Minibinder recognition of a strand in bacterial D-aminoacyl-tRNA deacylase

The starting design is a 76-residue minibinder set against bacterial D-aminoacyl-tRNA deacylase.

Target sequence: MRAVVQRVCLAEVEIEGEHKRSIGRGLLVFLGVAEADAESDAVYLAEKVANLRIFDDPDGRMNLSVRDVDASALVVPNFTLYGDCRKGRRPSYTQAAGAELGNRLYERFVRELQSVIPVQTGEFQATMKVTLRNDGPVTLLLDSRKQF

Starting binder: GKILVPLDENHQAILEKKDDGSWSATVVPKEGKEDVPPVPWTSDYPKNKENPNQSKLTLTVTQGDEVKKKEFILQQ

Backbone model:
């Protein structure tokens, strides 16, 4: 399971042109599910994301988590995190989970993260437009299988 | 247009009508309170196909253990 985590002062998702969900200060999380993933991958990454020390303490050092600063997360499903770009100009997505597994583990990740902070979501398999203001910048790439 | 809505002693919501006729909300410090820490907030703004001239925006703000929801009926 892969996540791209960005520290934001504002993030918004527009879902199918019909629905907008926003957060203020917090994390924008793009989540990709692999066909080899299990629920333990979702639990591992949700705990990891919740406890990343990427918010400034009173001394200006990144020692605080999203939990410590009582901030929110926007979680957007994105299978293209499994885009393999090593051959040719067309990415390959053979590692990405199918619809059933992808949705189930996306929902498990959201449920685990929601247990500790407020979470807004995108919609699985929807066309979405994402707007964000990265605050830093701070961008982290996480892989539960530790391929990077 | 912008609409300023007081939330507490230190914070206000800014409701802004965008060029596409949709509304957005942000939570910011009040004037003179710029050094106050941000509060956790989220917003939810579904498109109303049945009443295209009127939409509901739900703003959720968390302060300590208290969660407050405010609903705004907005004209497009």
């Amino acid at each position: 399971m892969r996540a791209v985590v960005q520290r934001v002062c504002l993030a918004e998702v527009e879902i199918e042109g019909e629905h907008k969900r926003s957060i203020g200060r917090g994390l924008l999380v793009f989540l990709g599910v692999a066909e080899a993933d299990a629920e333990s991958d979702a639990v591992y990454l949700a705990e990891k994301v919740a406890n990343l020390r990427i918010f400034d303490d009173p001394d200006g050092r990144m020692n605080l988590s999203v939990r410590d600063v009582d901030a929110s997360a926007l979680v957007v499903p994105n299978f293209t995190l499994y885009g393999d770009c090593r051959k040719g100009r067309r990415p390959s997505y053979t590692q990405a989970a199918g619809a059933e597994l992808g949705n189930r583990l996306y929902e498990r990740f959201v449920r685990e993260l929601q247990s500790v902070i407020p979470v807004q979501t995108g919609e699985f398999q929807a066309t979405m437009k994402v707007t964000l203001r990265n605050d830093g910048p701070v961008t982290l790439l996480l892989d539960s299988r530790k391929q990077f | 247009g912008k609409i300023l809505v007081p939330l507490d002693e230190n914070h206000q919501a800014i409701l802004e009508k965008k060029d596409d006729g949709s509304w957005s909300a942000t939570v910011v410090p009040k004037e003179g309170k710029e050094d106050v820490p941000p509060v956790p907030w989220t917003s939810d703004y579904p498109k109303n196909k049945e009443n295209p001239n009127q939409s509901k925006l739900t703003l959720t703000v968390t302060q300590g253990d208290e969660v407050k929801k405010k609903e705004f009926i907005l004209q497009q």

The binder's fourth strand pairs with a strand of the target. Binder W41, S43, Y45 and K47 form backbone hydrogen bonds with target G24, S22, K20 and E18, respectively. W41 also packs against target L10 and I23, while binder D44 and P46 lie against target H19. All structures and binding outcomes here come from computation, not from experiment. Substitutions are always in the binder, and each mutant is built on and compared with the current lead, initially the starting design.

Mutant 1. With T42→M and K47→Y, the modelled interface improves. Where threonine touched only target Q120, the longer, nonpolar methionine also reaches P118 and V119, plausibly burying more surface. Y47 keeps the backbone bond to target E18, although the packing there is lost. Neither substitution can be credited separately, and both pass into the current lead.

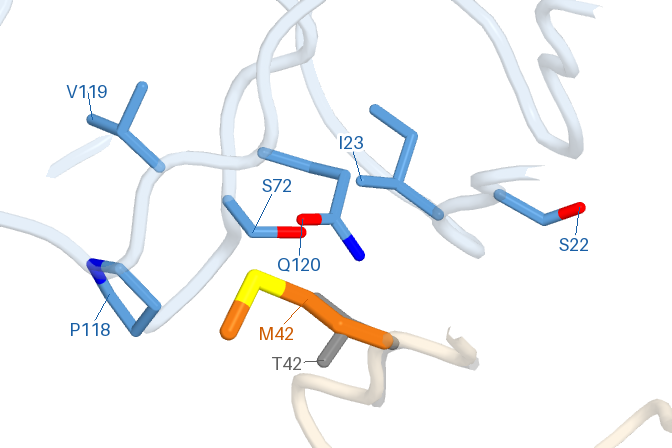
T42→M near target P118, V119 and Q120, with the old side chain gray, the new one orange and target residues blue. These views use one predicted model apiece and draw its polar contacts as dashes; only those that persist from model to model count as bonds in the text.

Mutant 2. S22→T, on the binder's third strand, ranks higher. Threonine preserves serine's hydrogen bond to target K20, and its branched shape may steady the strand. Elsewhere, binder T26, Y45 and Y47 gain packing on target L10, K20 and H19, respectively, while a salt bridge from binder D20 to target K20 disappears. T22 is carried forward.

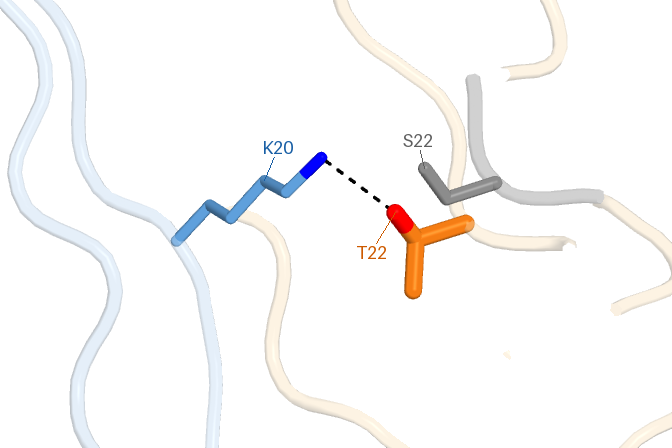
S22→T beside target K20.

Mutant 3. P46→L underperforms by a wide margin in silico. Leucine still rests on target H19, but neighbouring binder Y47 loses its hydrogen bond to target E14 and its packing against E18 and H19. In this sequence, removing proline's rigid ring may unsettle the end of the strand.

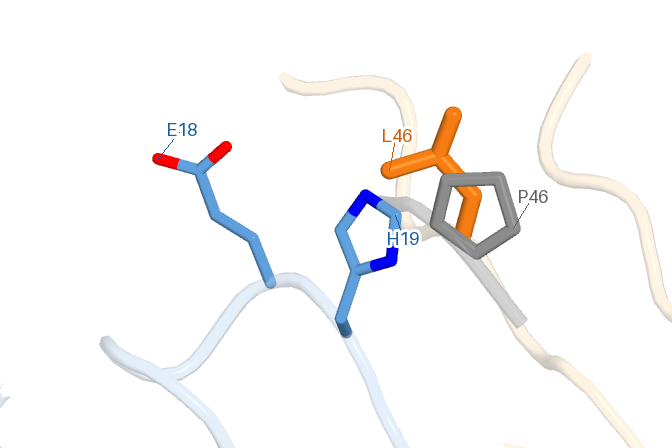
P46→L with target E18 and H19.

Mutant 4. After Y45→Q, the modelled interface deteriorates sharply, and no reliable binding arrangement emerges. The tyrosine lay against target K20 while their backbones paired. Glutamine could make the same backbone bond, so the likely loss is the broad ring that covers lysine's hydrocarbon stem.

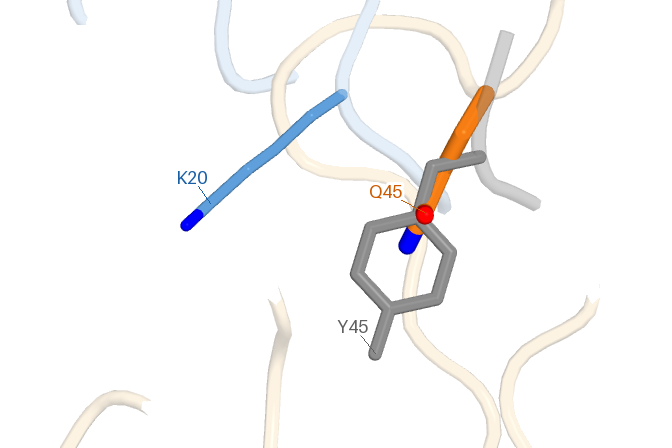
Y45→Q near target K20, overlaid on the current lead's pose.

Mutant 5. The combination M42→N, S43→T and Y47→N ranks far lower and cannot be placed with confidence. In the current lead, M42 contacts target I23, S72, P118 and Q120, S43 bonds to target S22 and Q120, and Y47 lies along target G17 to K20. Small polar asparagines probably cover less of these surfaces, though the effects cannot be separated here.

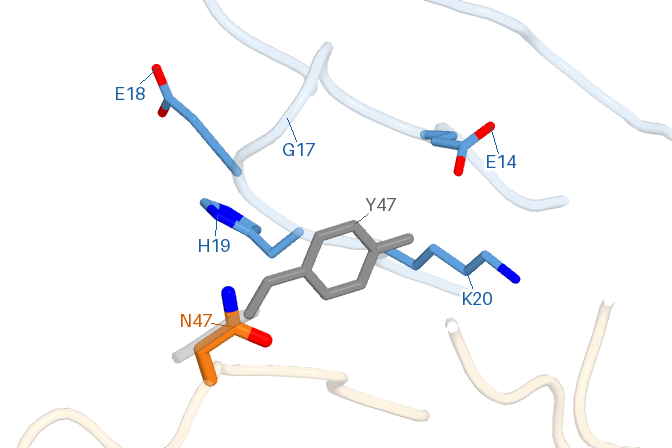
Y47→N near target E14 and G17 to K20, superimposed on the current lead's pose.

Mutant 6. W41→S, M42→S and P46→T together underperform severely in silico, leaving the docking uncertain. The serines remove the bulk that covered target L10, I23 and P118, and threonine replaces the ring against target H19. Lost nonpolar packing is a reasonable explanation, but no single substitution can be blamed.

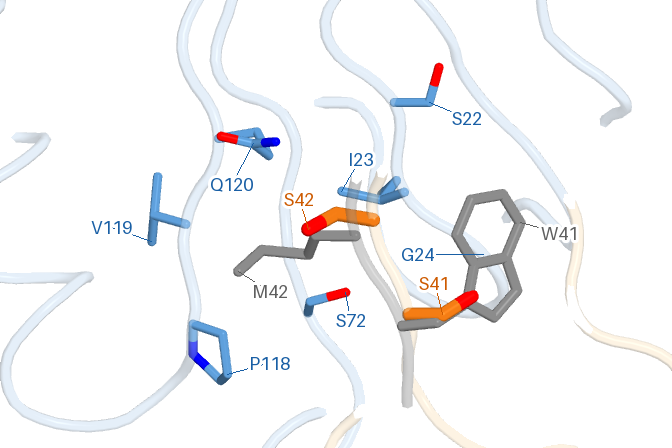
W41→S and M42→S near target I23, G24 and P118, shown in the current lead's pose.

Mutant 7. With D44→V and Y47→F, the design ranks much lower and has no dependable placement. Valine cannot reproduce the salt bridge from binder D44 to target R21, and phenylalanine lacks the hydroxyl that bonded to target E14. Either loss could contribute.

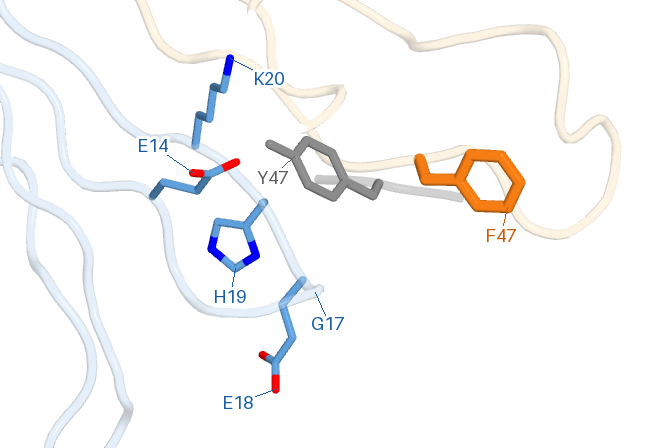
Y47→F near target E14 and G17 to K20, laid onto the current lead's pose.

Mutant 8. K18→N leaves the ranking essentially unchanged. On the binder's second strand, both side chains only graze target K20, so the charge here seems to matter little. The substitution is not kept.

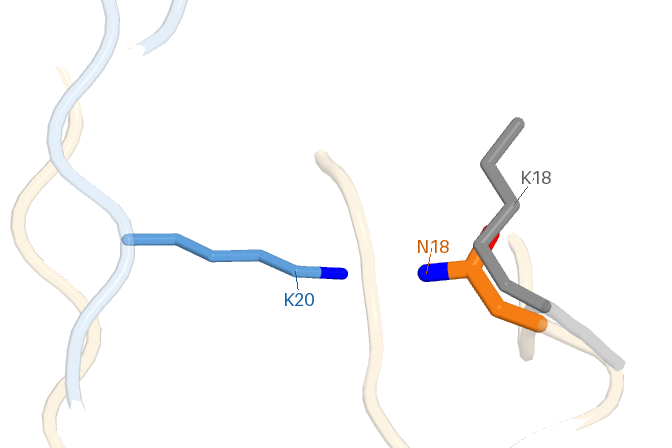
K18→N near target K20.

Mutant 9. S43→P makes the modelled interface deteriorate drastically, and no convincing complex forms. The serine pairs with target S22 in the middle of the shared sheet and also bonds to target Q120. Proline has no backbone NH to donate and fits poorly within a strand, so it probably breaks that pairing.

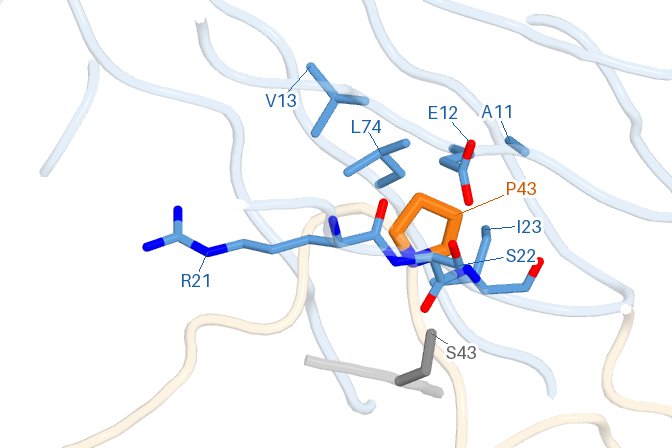
S43→P near target R21, S22 and I23, overlaid on the current lead's pose.

Mutant 10. P40→A, P46→L and D65→K rank about level with the current lead. Position 40 shifts from target D70 to A71, L46 touches target E18 as well as H19, and loop position 65 has no lasting contact either way. Binder D44 and T62 gain packing on target R21 and P118, while Y47 loses its bond to target E14. Since P46→L alone fared badly, its companions appear to compensate. The set is not adopted.

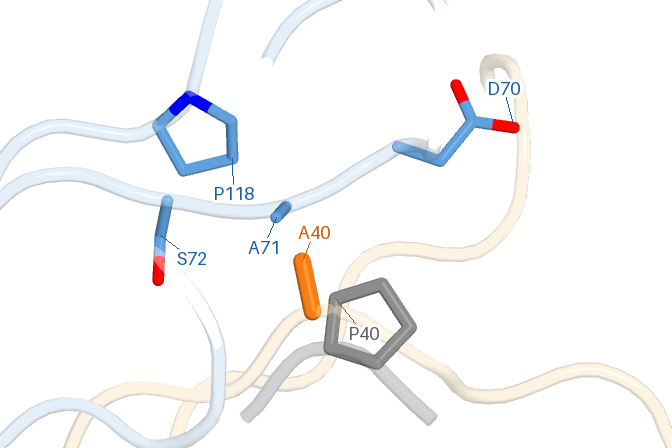
P40→A near target D70, A71, S72 and P118.

Mutant 11. The pair D20→E and Y47→F ranks lower. Binder E20 gains a salt bridge to target K20 but, like the aspartate, sits near the negative charge of target E14. F47 keeps the ring packing and backbone pairing while giving up the hydrogen bond to E14. Either the missing hydroxyl or the longer acid may be responsible. The complex persists, which suggests that D44→V contributed to the larger loss in mutant 7.

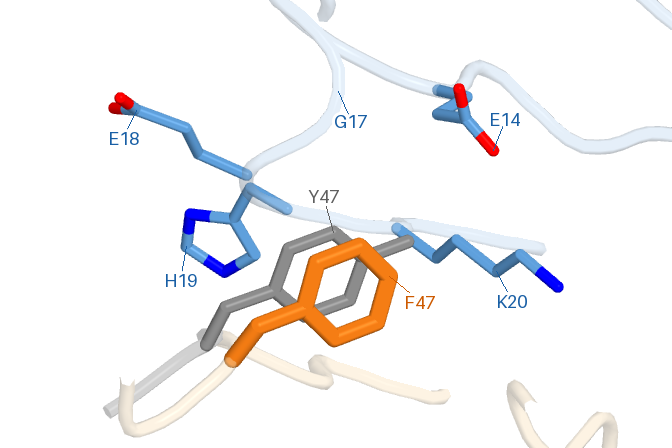
Y47→F with target E14 and G17 to K20.

Mutant 12. Y47→N alone underperforms heavily in silico, with no trustworthy pose. Asparagine can form hydrogen bonds but is presumably too small to replace a ring spanning target G17 to K20. This substitution could by itself account for the result of mutant 5.

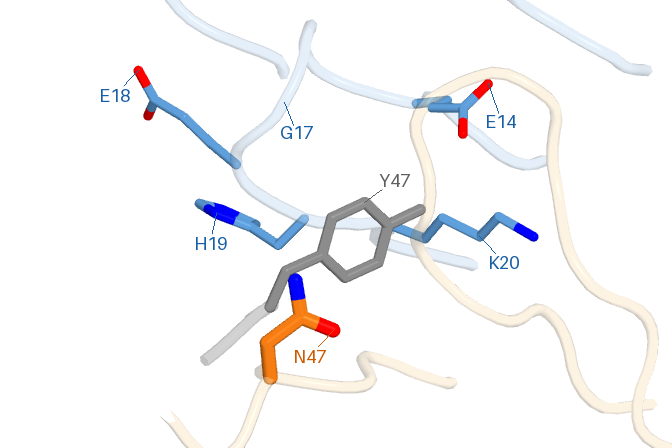
Y47→N near target E14 and G17 to K20, set in the current lead's pose.

Mutant 13. Under P40→R and Y47→K, the modelled interface deteriorates greatly. R40 retains contact with target D70 and adds P118. K47, however, packs only against target E18, losing tyrosine's wider coverage, its bond to E14 and its backbone pairing. The bridge from binder D44 to target R21 also goes. A looser strand end is a plausible cause, although R40 may share the blame.

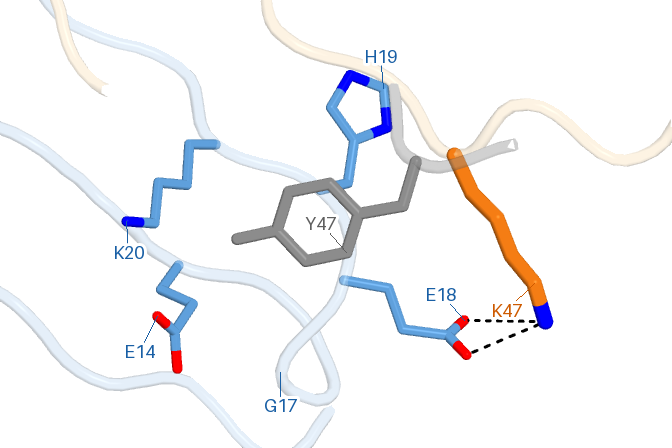
Y47→K with target E14 and G17 to K20.

Mutant 14. T22→D with S43→N ranks far lower, and the binder's position becomes indeterminate. T22 bonded to target K20, and S43 to target S22 and Q120. Aspartate might be expected to suit the lysine, but both new residues favor strands less than those they replace, and asparagine may crowd the space serine occupied.

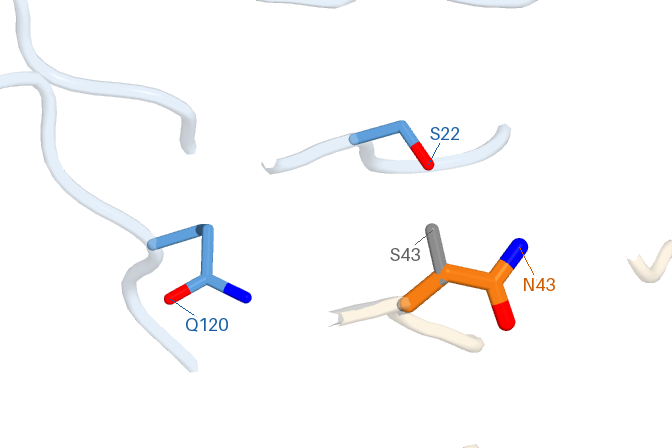
S43→N with target S22 and Q120.

Mutant 15. P40→A, P46→L and S55→A outperform the current lead in silico. A40 moves from target D70 to A71, L46 stays against target H19, and binder M42, D44 and T62 gain packing on target V119, R21 and P118, respectively. Y47 loses its bond to target E14, so that bond is evidently dispensable here. The difference from mutant 10 is S55→A in place of D65→K, yet neither position holds a steady target contact, so the contacts leave the advantage unexplained. All three substitutions are carried forward.

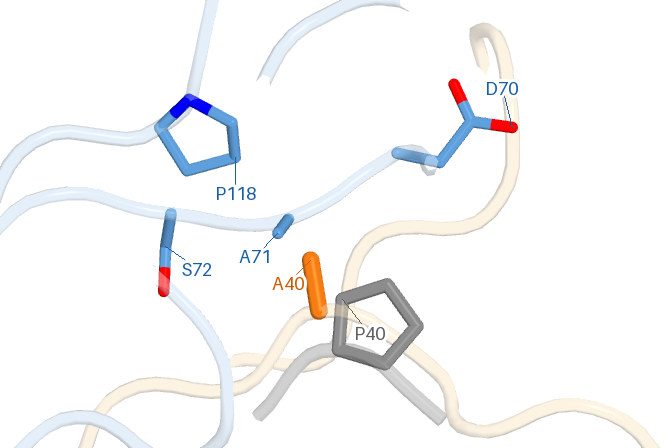
P40→A beside target D70, A71, S72 and P118.

Mutant 16. With S24→H and Y47→W, the design ranks lower. Serine only brushed target K20, whereas histidine bonds to both E12 and K20. Tryptophan bonds to the backbone of target G17 but loses the packing on H19 and the backbone pairing with E18, and binder Y45 stops packing on target K20. The new hydrogen bonds apparently fail to repay the disturbance along the strand, though either substitution could cause it.

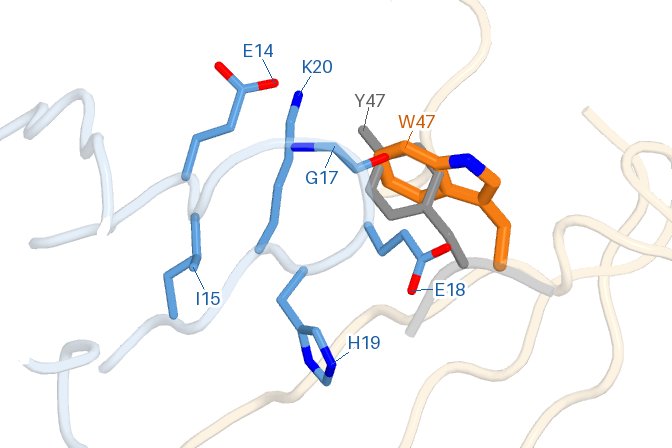
Y47→W with target E14, I15 and G17 to K20.

The best design overall is mutant 15, carrying S22→T, P40→A, T42→M, P46→L, K47→Y and S55→A. It ranks far higher than the start, and its interface is predicted with confidence.

Final binder: GKILVPLDENHQAILEKKDDGTWSATVVPKEGKEDVPPVAWMSDYLYNKENPNQAKLTLTVTQGDEVKKKEFILQQ

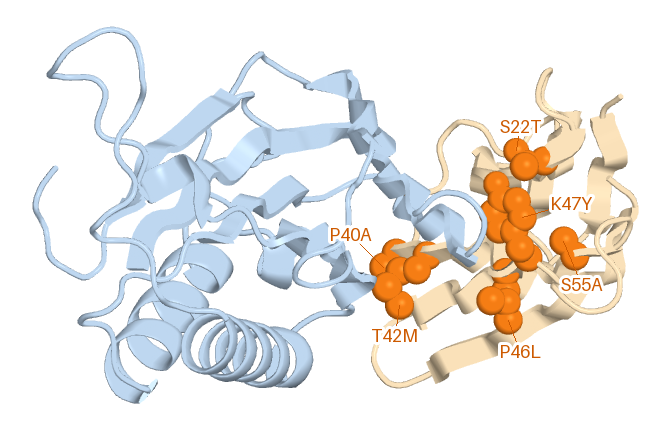
The final complex, with the target pale blue, the binder pale orange and side chains that differ from the start as orange spheres.

Against this target, the predictions favor an unbroken strand whose positions 41, 43, 45 and 47 pair with target G24, S22, K20 and E18. The best supported side chains are tyrosine at 45, over target K20, and tyrosine at 47, along target G17 to H19, with threonine at 22 bonding to K20 from the binder's third strand. Evidence from combined substitutions also favors large nonpolar residues at 41 and 42, covering target L10, I23 and P118, a small serine at 43, and aspartate at 44 facing target R21. Leucine at 46 is tolerated only in company, in both cases with alanine at 40. The models disfavor proline at 43, polar amides in place of the tyrosines, and combinations that add peripheral hydrogen bonds at the expense of backbone pairing.